Side-chain swaps in a minibinder against a polymerase beta nucleotidyltransferase domain

The starting design was an 82-residue minibinder directed at a polymerase beta nucleotidyltransferase domain-containing protein from the Patescibacteria group.

Target: MKKISKAKIKEIAEKYDINTVYLFGSQAIGDIHENSDYDFAAQFSENIKENKYFDLKLKIMSDIMRLVKSDKVDLVILNEQKSPLALKYRIIKDGKVLFVDDDIKRSRMETRIMSFYFDRQAHLQSLGLASV

Starting design: MNKKNKKLLKKKKKAFKKIKKLAKKSSNPEMKEFVGEALEFFAKQLKEVKKIKKISEEDMEELLKDQLAFLESIERVVKKNI

The binder's second and third helices lay along a largely helical target surface. Its Phe34, Phe41 and Phe70 covered a hydrophobic patch around the target's Met114 and Phe118, its Glu62 and Asp66 faced target arginines, and its loop residues Ile52 and Ile55 met the target's Ile104. All structures and effects described here were computed, not measured. Swapped residues are always the binder's, and the partners they touch are the target's.

1. Gln45→Tyr/Ile55→Leu. Gln45 had hydrogen-bonded to Glu110 and leaned on Met114, while Ile55 touched Ile104. The mutant ranked far worse than the starting design. No reliable binding mode emerged; tyrosine may have been too bulky for the glutamine's place.

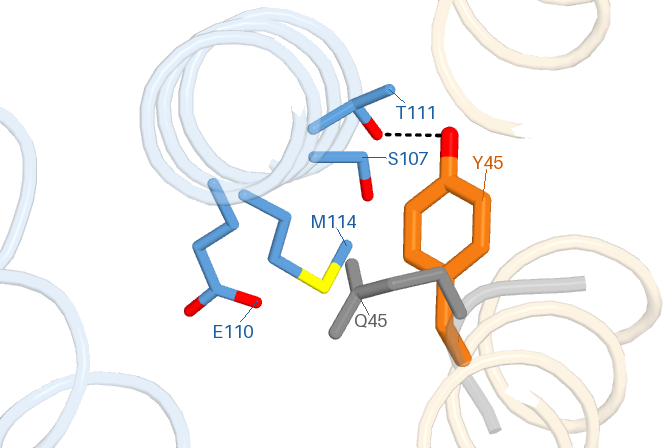
Gln45→Tyr, with the old side chain gray, the new one orange, and the target's Ser107, Glu110, Thr111 and Met114 blue. Each close-up shows one of several predicted models, with close polar atoms joined by dashes; the description keeps to bonds found in a majority of the models.

2. Leu63→Ala/Val77→Thr. Leu63 had rested against Ser107 and Arg108, and Val77 against Ala122. Binding was predicted to weaken greatly. The model could not place the binder with confidence, perhaps because both swaps removed nonpolar surface from the third helix.

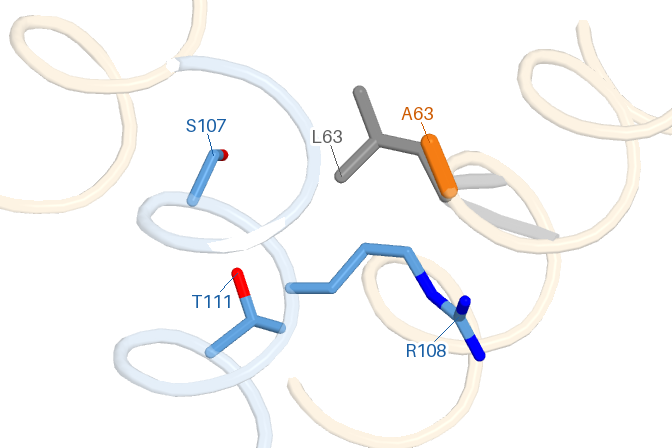
Leu63→Ala near the target's Ser107, Arg108 and Thr111.

3. Glu48→Ile/Ile52→Val. Glu48 had formed a salt bridge with Arg106, and Ile52 had touched Asp103 and Ile104. This mutant ranked far better and became the current lead. Ile48 lay against Asp103, Val52 kept the Ile104 contact, and the binder's Phe41 gained Glu110 and Thr111. Removing a negative charge near Asp103 may have outweighed the lost salt bridge, though neither swap was tested alone.

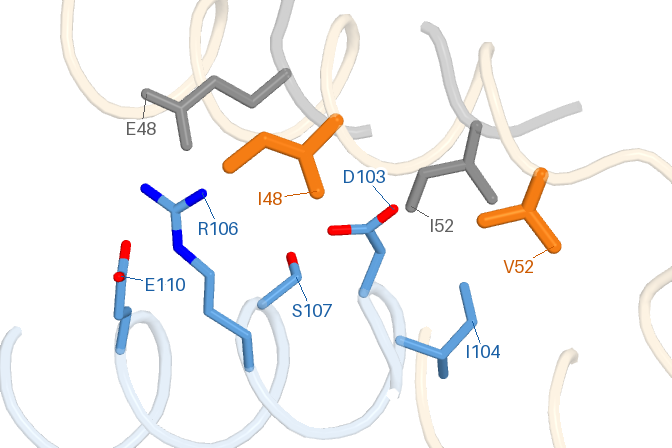
Glu48→Ile and Ile52→Val with the target's Asp103, Ile104, Arg106, Ser107 and Glu110.

4. Ile48→Asn/Glu62→Trp. Ile48 had contacted Asp103, and Glu62 had paired with Arg108. The swaps were predicted to be strongly deleterious. The binder's position became uncertain, plausibly because a nonpolar contact and a charge pair were given up together.

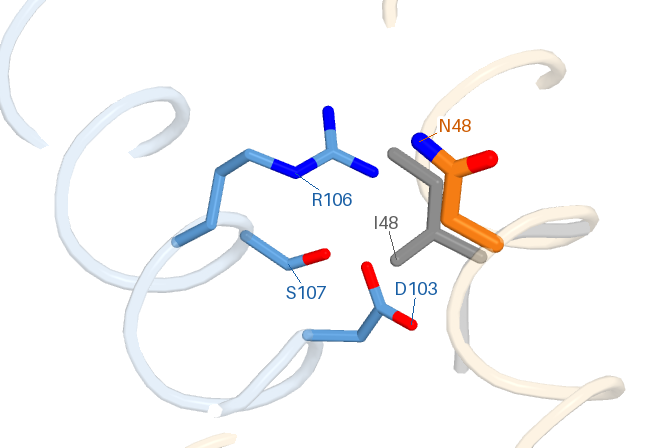
Ile48→Asn beside the target's Asp103, Arg106 and Ser107.

5. Phe70→Trp/Arg76→His. Phe70 had sat against Thr111, Met114 and Phe118, its backbone hydrogen-bonded to Ser115; Arg76 had paired with Asp119. The mutant ranked far below the current lead. Trp70 touched Met114, Ser115 and Phe118 but not Thr111, and His76 found no lasting partner. An awkward fit of the larger ring or the missing salt bridge could have been responsible.

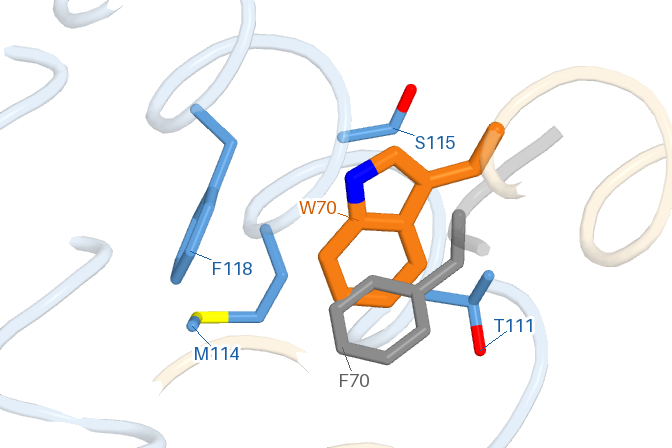
Phe70→Trp among the target's Thr111, Met114, Ser115 and Phe118.

6. Ile48→Ala/Ala69→Arg/Phe70→Gly. Ile48 had met Asp103, Ala69 had grazed Ser115, and Phe70 had covered the hydrophobic patch. Predicted binding was much weaker. No dependable complex was obtained. Glycine removes the ring and favors helix poorly, making it a likely contributor.

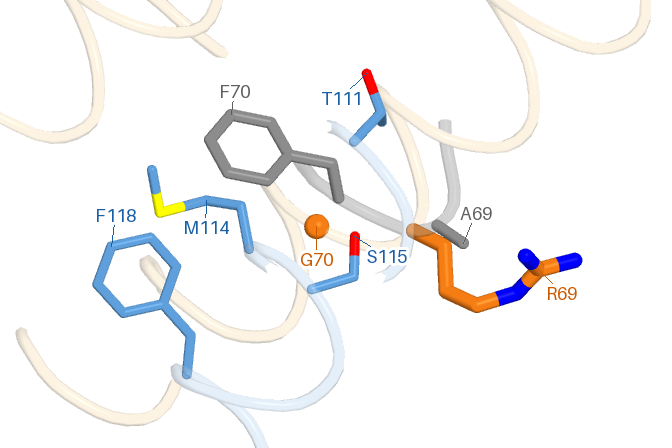
Phe70→Gly and Ala69→Arg with the target's Thr111, Met114, Ser115 and Phe118.

7. Phe70→Leu/Val77→Ile. Phe70 had contacted Thr111, Met114, Ser115 and Phe118, and Val77 had touched Phe118 and Ala122. The pair was predicted to be roughly neutral and was not kept. Both replacements reached the same partners, suggesting that position 70 needed hydrophobic bulk more than aromaticity.

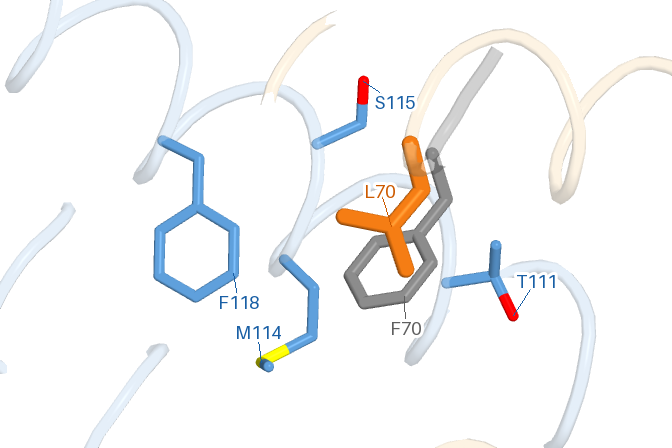
Phe70→Leu facing the target's Thr111, Met114, Ser115 and Phe118.

8. Met31→Ile/Asp66→Trp. Met31 had touched Val132, and Asp66 had formed salt bridges with Arg108 and Arg112. The mutant ranked far worse. Ile31 had no persistent contact, while Trp66 spread over Thr111, Arg112, Ser115 and Phe116. That added surface apparently could not replace an acid facing the arginines.

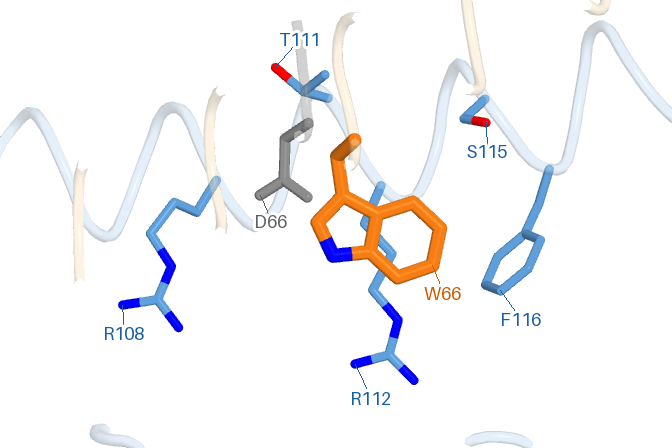
Asp66→Trp with the target's Arg108, Thr111, Arg112, Ser115 and Phe116.

9. Asp66→Glu/Ala69→His/Ser73→Asn. Asp66 had paired with Arg108 and Arg112, Ala69 had brushed Ser115, and Ser73 had only skimmed Ser115, Phe118 and Asp119. These swaps were predicted to strengthen binding, and the mutant became the current lead. Glu66 lay along Arg108, Thr111 and Arg112, keeping the Arg112 salt bridge, while His69 remained marginal. Asn73 hydrogen-bonded to the side chain and backbone of Ser115, a plausible source of the gain.

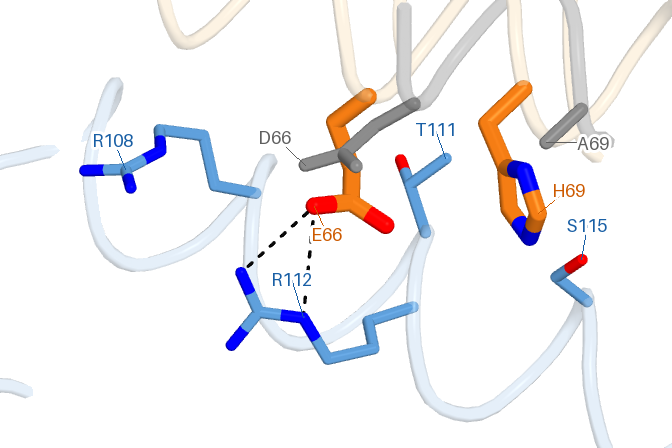
Asp66→Glu and Ala69→His near the target's Arg108, Thr111, Arg112 and Ser115.

10. Glu30→Asp/Leu63→Ser/Phe70→Leu. Glu30 had grazed Gln125, Leu63 had rested on Ile104 and Arg108, and Phe70 had covered the patch. The mutant ranked much worse. Asp30 merely brushed Val132, Ser63 hardly reached Arg108, and Leu70 missed Thr111. Since Leu70 had been tolerated in mutant 7, suspicion fell mainly on the small, polar Ser63.

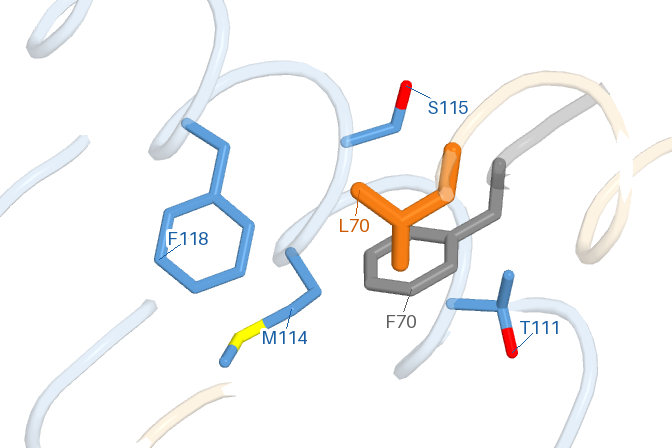
Phe70→Leu against the target's Thr111, Met114, Ser115 and Phe118.

11. Phe34→Tyr/Ala38→Gly/Leu63→Ile. Phe34 had touched Phe118 and Ala122, Ala38 had touched Phe118, and Leu63 had met Ile104 and Arg108. The combination was predicted to be deleterious. Tyr34 stayed on Phe118 and hydrogen-bonded to its backbone but lost Ala122; Gly38 scarcely reached Phe118; Ile63 retained leucine's partners. Looser packing around Phe118 was a possible cause.

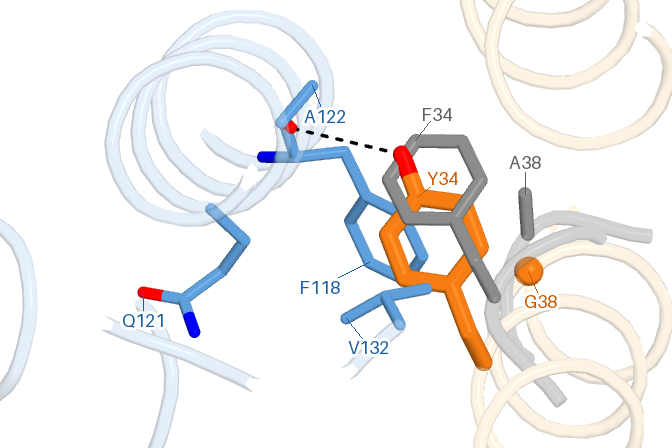
Phe34→Tyr and Ala38→Gly with the target's Phe118, Gln121, Ala122 and Val132.

12. Phe41→Val/Val52→Asn. Phe41 had nestled among Ile92, Glu110, Thr111 and Met114, and Val52 had touched Ile104. Binding was predicted to weaken sharply. The binder had no well-defined placement. Valine was probably too short to fill the ring's site, and asparagine a poor match for Ile104.

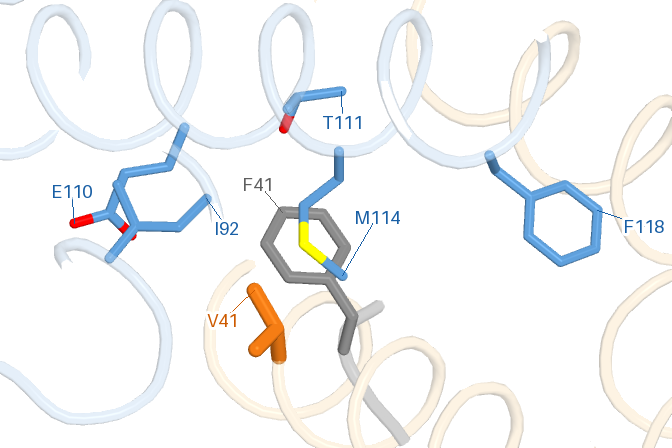
Phe41→Val among the target's Ile92, Glu110, Thr111, Met114 and Phe118.

13. Phe41→Lys/Ile48→Gln/Glu66→Leu. Phe41 had occupied the site beside Met114, Ile48 had touched Asp103 and Arg106, and Glu66 had paired with Arg112. This mutant ranked far worse. The modelled complex was unreliable. Burying a lysine and removing the acid could each have been costly.

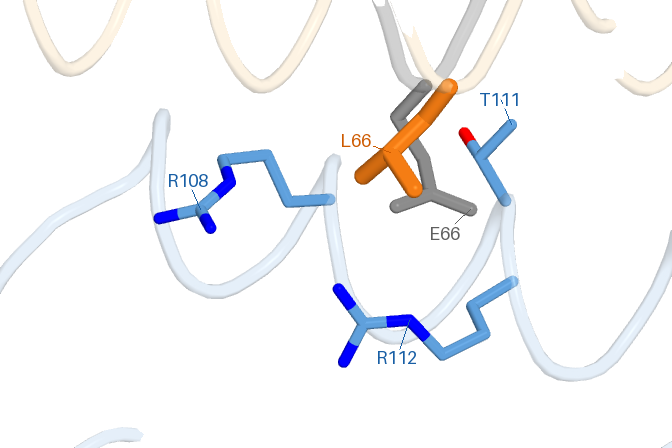
Glu66→Leu, laid onto the earlier design's pose, with the target's Arg108, Thr111 and Arg112.

14. Gln45→Asn/Gln67→Ser/Ile74→Leu. Gln45 had hydrogen-bonded to Ser107 and Glu110, Gln67 had brushed Thr111, and Ile74 had touched Phe118. The predicted effect was strongly deleterious. No trustworthy arrangement was found. The shorter Asn45 may have failed to reach glutamine's partners, although its effect was not isolated.

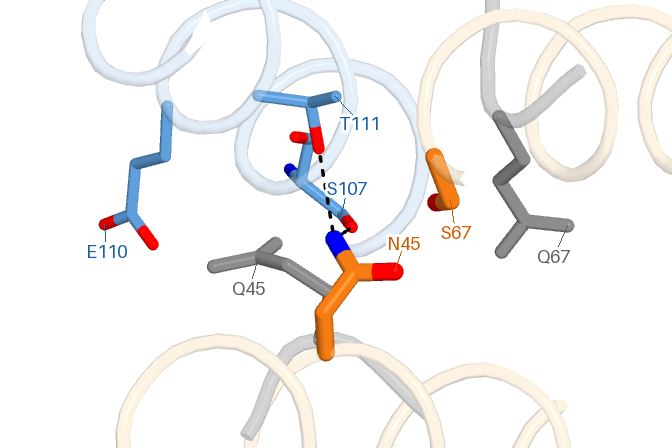
Gln45→Asn and Gln67→Ser near the target's Ser107, Glu110 and Thr111.

15. Met31→Ile/Glu66→Asp. Met31 had no stable partner in the current lead, while Glu66 had touched Arg108 and Thr111 and paired with Arg112. The mutant ranked about level and was not adopted. Ile31 stayed clear of the target, and Asp66 formed salt bridges with both arginines. Either acid seemed adequate, pointing to Asn73 or His69 for the gain in mutant 9.

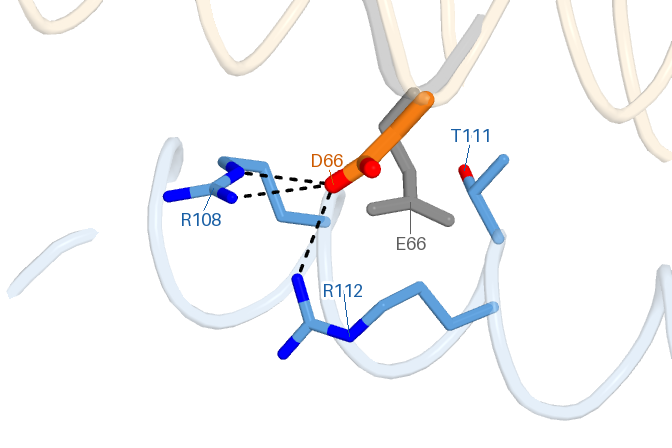
Glu66→Asp facing the target's Arg108, Thr111 and Arg112.

16. Phe41→Ile/Ile55→Phe/Glu62→Arg. Phe41 had filled the site between Ile92 and Met114, Ile55 had met Ile104, and Glu62 had paired with Arg108. Predicted binding weakened greatly. The binder docked differently, with Ile41 on Ser115, Phe55 on Ala122 and Gln125, and Arg62 grazing Phe118 and Val132. Losing the ring and setting a positive charge opposite Arg108 probably disfavored the original arrangement.

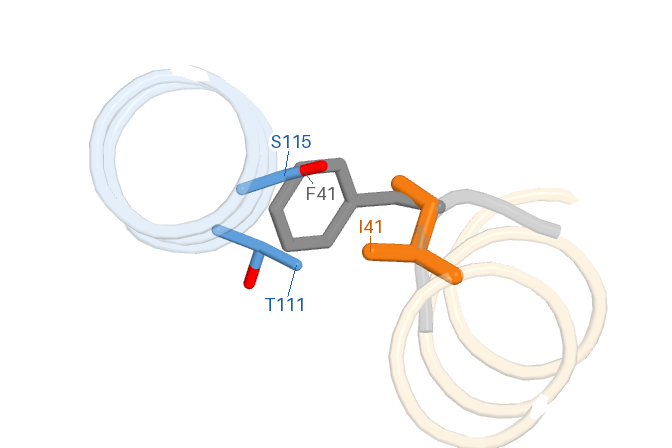
Phe41→Ile, with the old binder laid onto the new pose, near the target's Thr111 and Ser115.

17. Ala38→Phe/Gln45→Ile/Lys51→Arg. Ala38 had touched Phe118, Gln45 had hydrogen-bonded to Ser107 and Glu110, and Lys51 had lacked a regular partner. The mutant ranked far worse. The binder shifted: Phe38 met Met114 and Phe118, Ile45 touched Ser107 without hydrogen bonds, and Arg51 remained unengaged. The binder's Glu37 also lost Tyr89 and Phe118, suggesting that the added ring had pushed the helix aside.

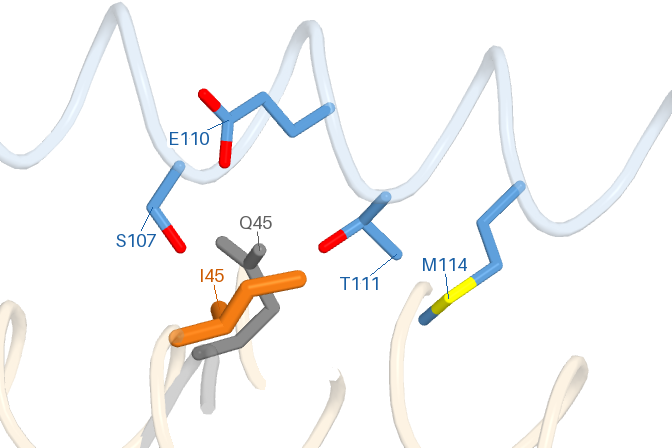
Gln45→Ile with the target's Ser107, Glu110, Thr111 and Met114.

18. Glu62→Asp/His69→Gly. Glu62 had lain against Arg108 in a salt bridge, and His69 had lightly touched Ser115. The swaps were predicted to be highly deleterious. Asp62 preserved its Arg108 interactions and Gly69 made no lasting contact, which hardly explained so large a drop. The binder's Glu37 and Ala38 lost Phe118, and glycine may have loosened the third helix.

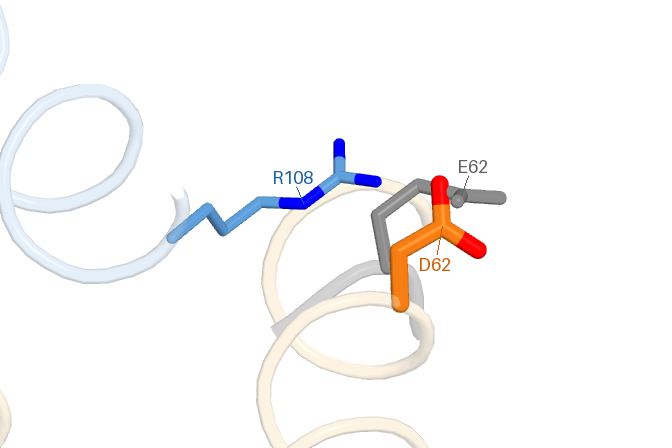
Glu62→Asp beside the target's Arg108.

The best design was mutant 9, carrying Glu48→Ile/Ile52→Val/Asp66→Glu/Ala69→His/Ser73→Asn. It ranked far better than the starting design, and its interface was predicted with confidence.

Final design: MNKKNKKLLKKKKKAFKKIKKLAKKSSNPEMKEFVGEALEFFAKQLKIVKKVKKISEEDMEELLKEQLHFLENIERVVKKNI

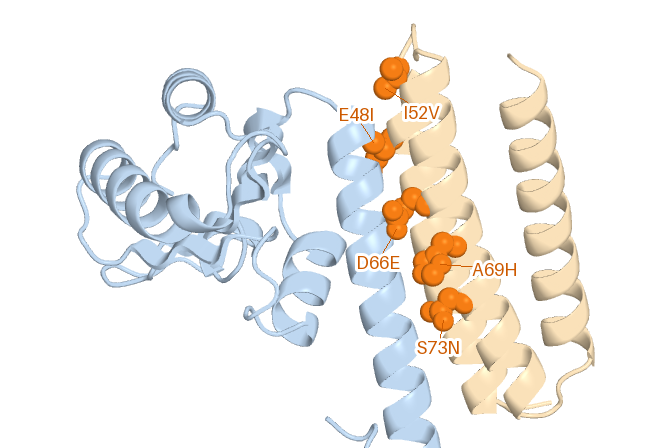
The final complex, with the target pale blue, the binder pale orange, and side chains differing from the start as orange spheres.

Because swaps always came in groups, the preferences at single positions remain inferences. The predictions favored hydrophobic cover over the target's Met114 and Phe118: on the binder, phenylalanine at 34 and 41, phenylalanine or possibly leucine at 70, a small alanine at 38, and aliphatic residues at 74 and 77. Around the target's Asp103 and Ile104, they favored nonpolar binder side chains, namely Ile48, Val52, Ile55 and Leu63.

Among the binder's polar residues, the predictions favored Gln45 for the target's Ser107 and Glu110, Asn73 for Ser115, Glu62 for Arg108, and either acid at 66 for Arg112. They disfavored combinations that shrank Phe41 or Leu63, removed the acids facing the arginines, put glycine into the interface helices, or introduced large rings at 38, 45 or 70.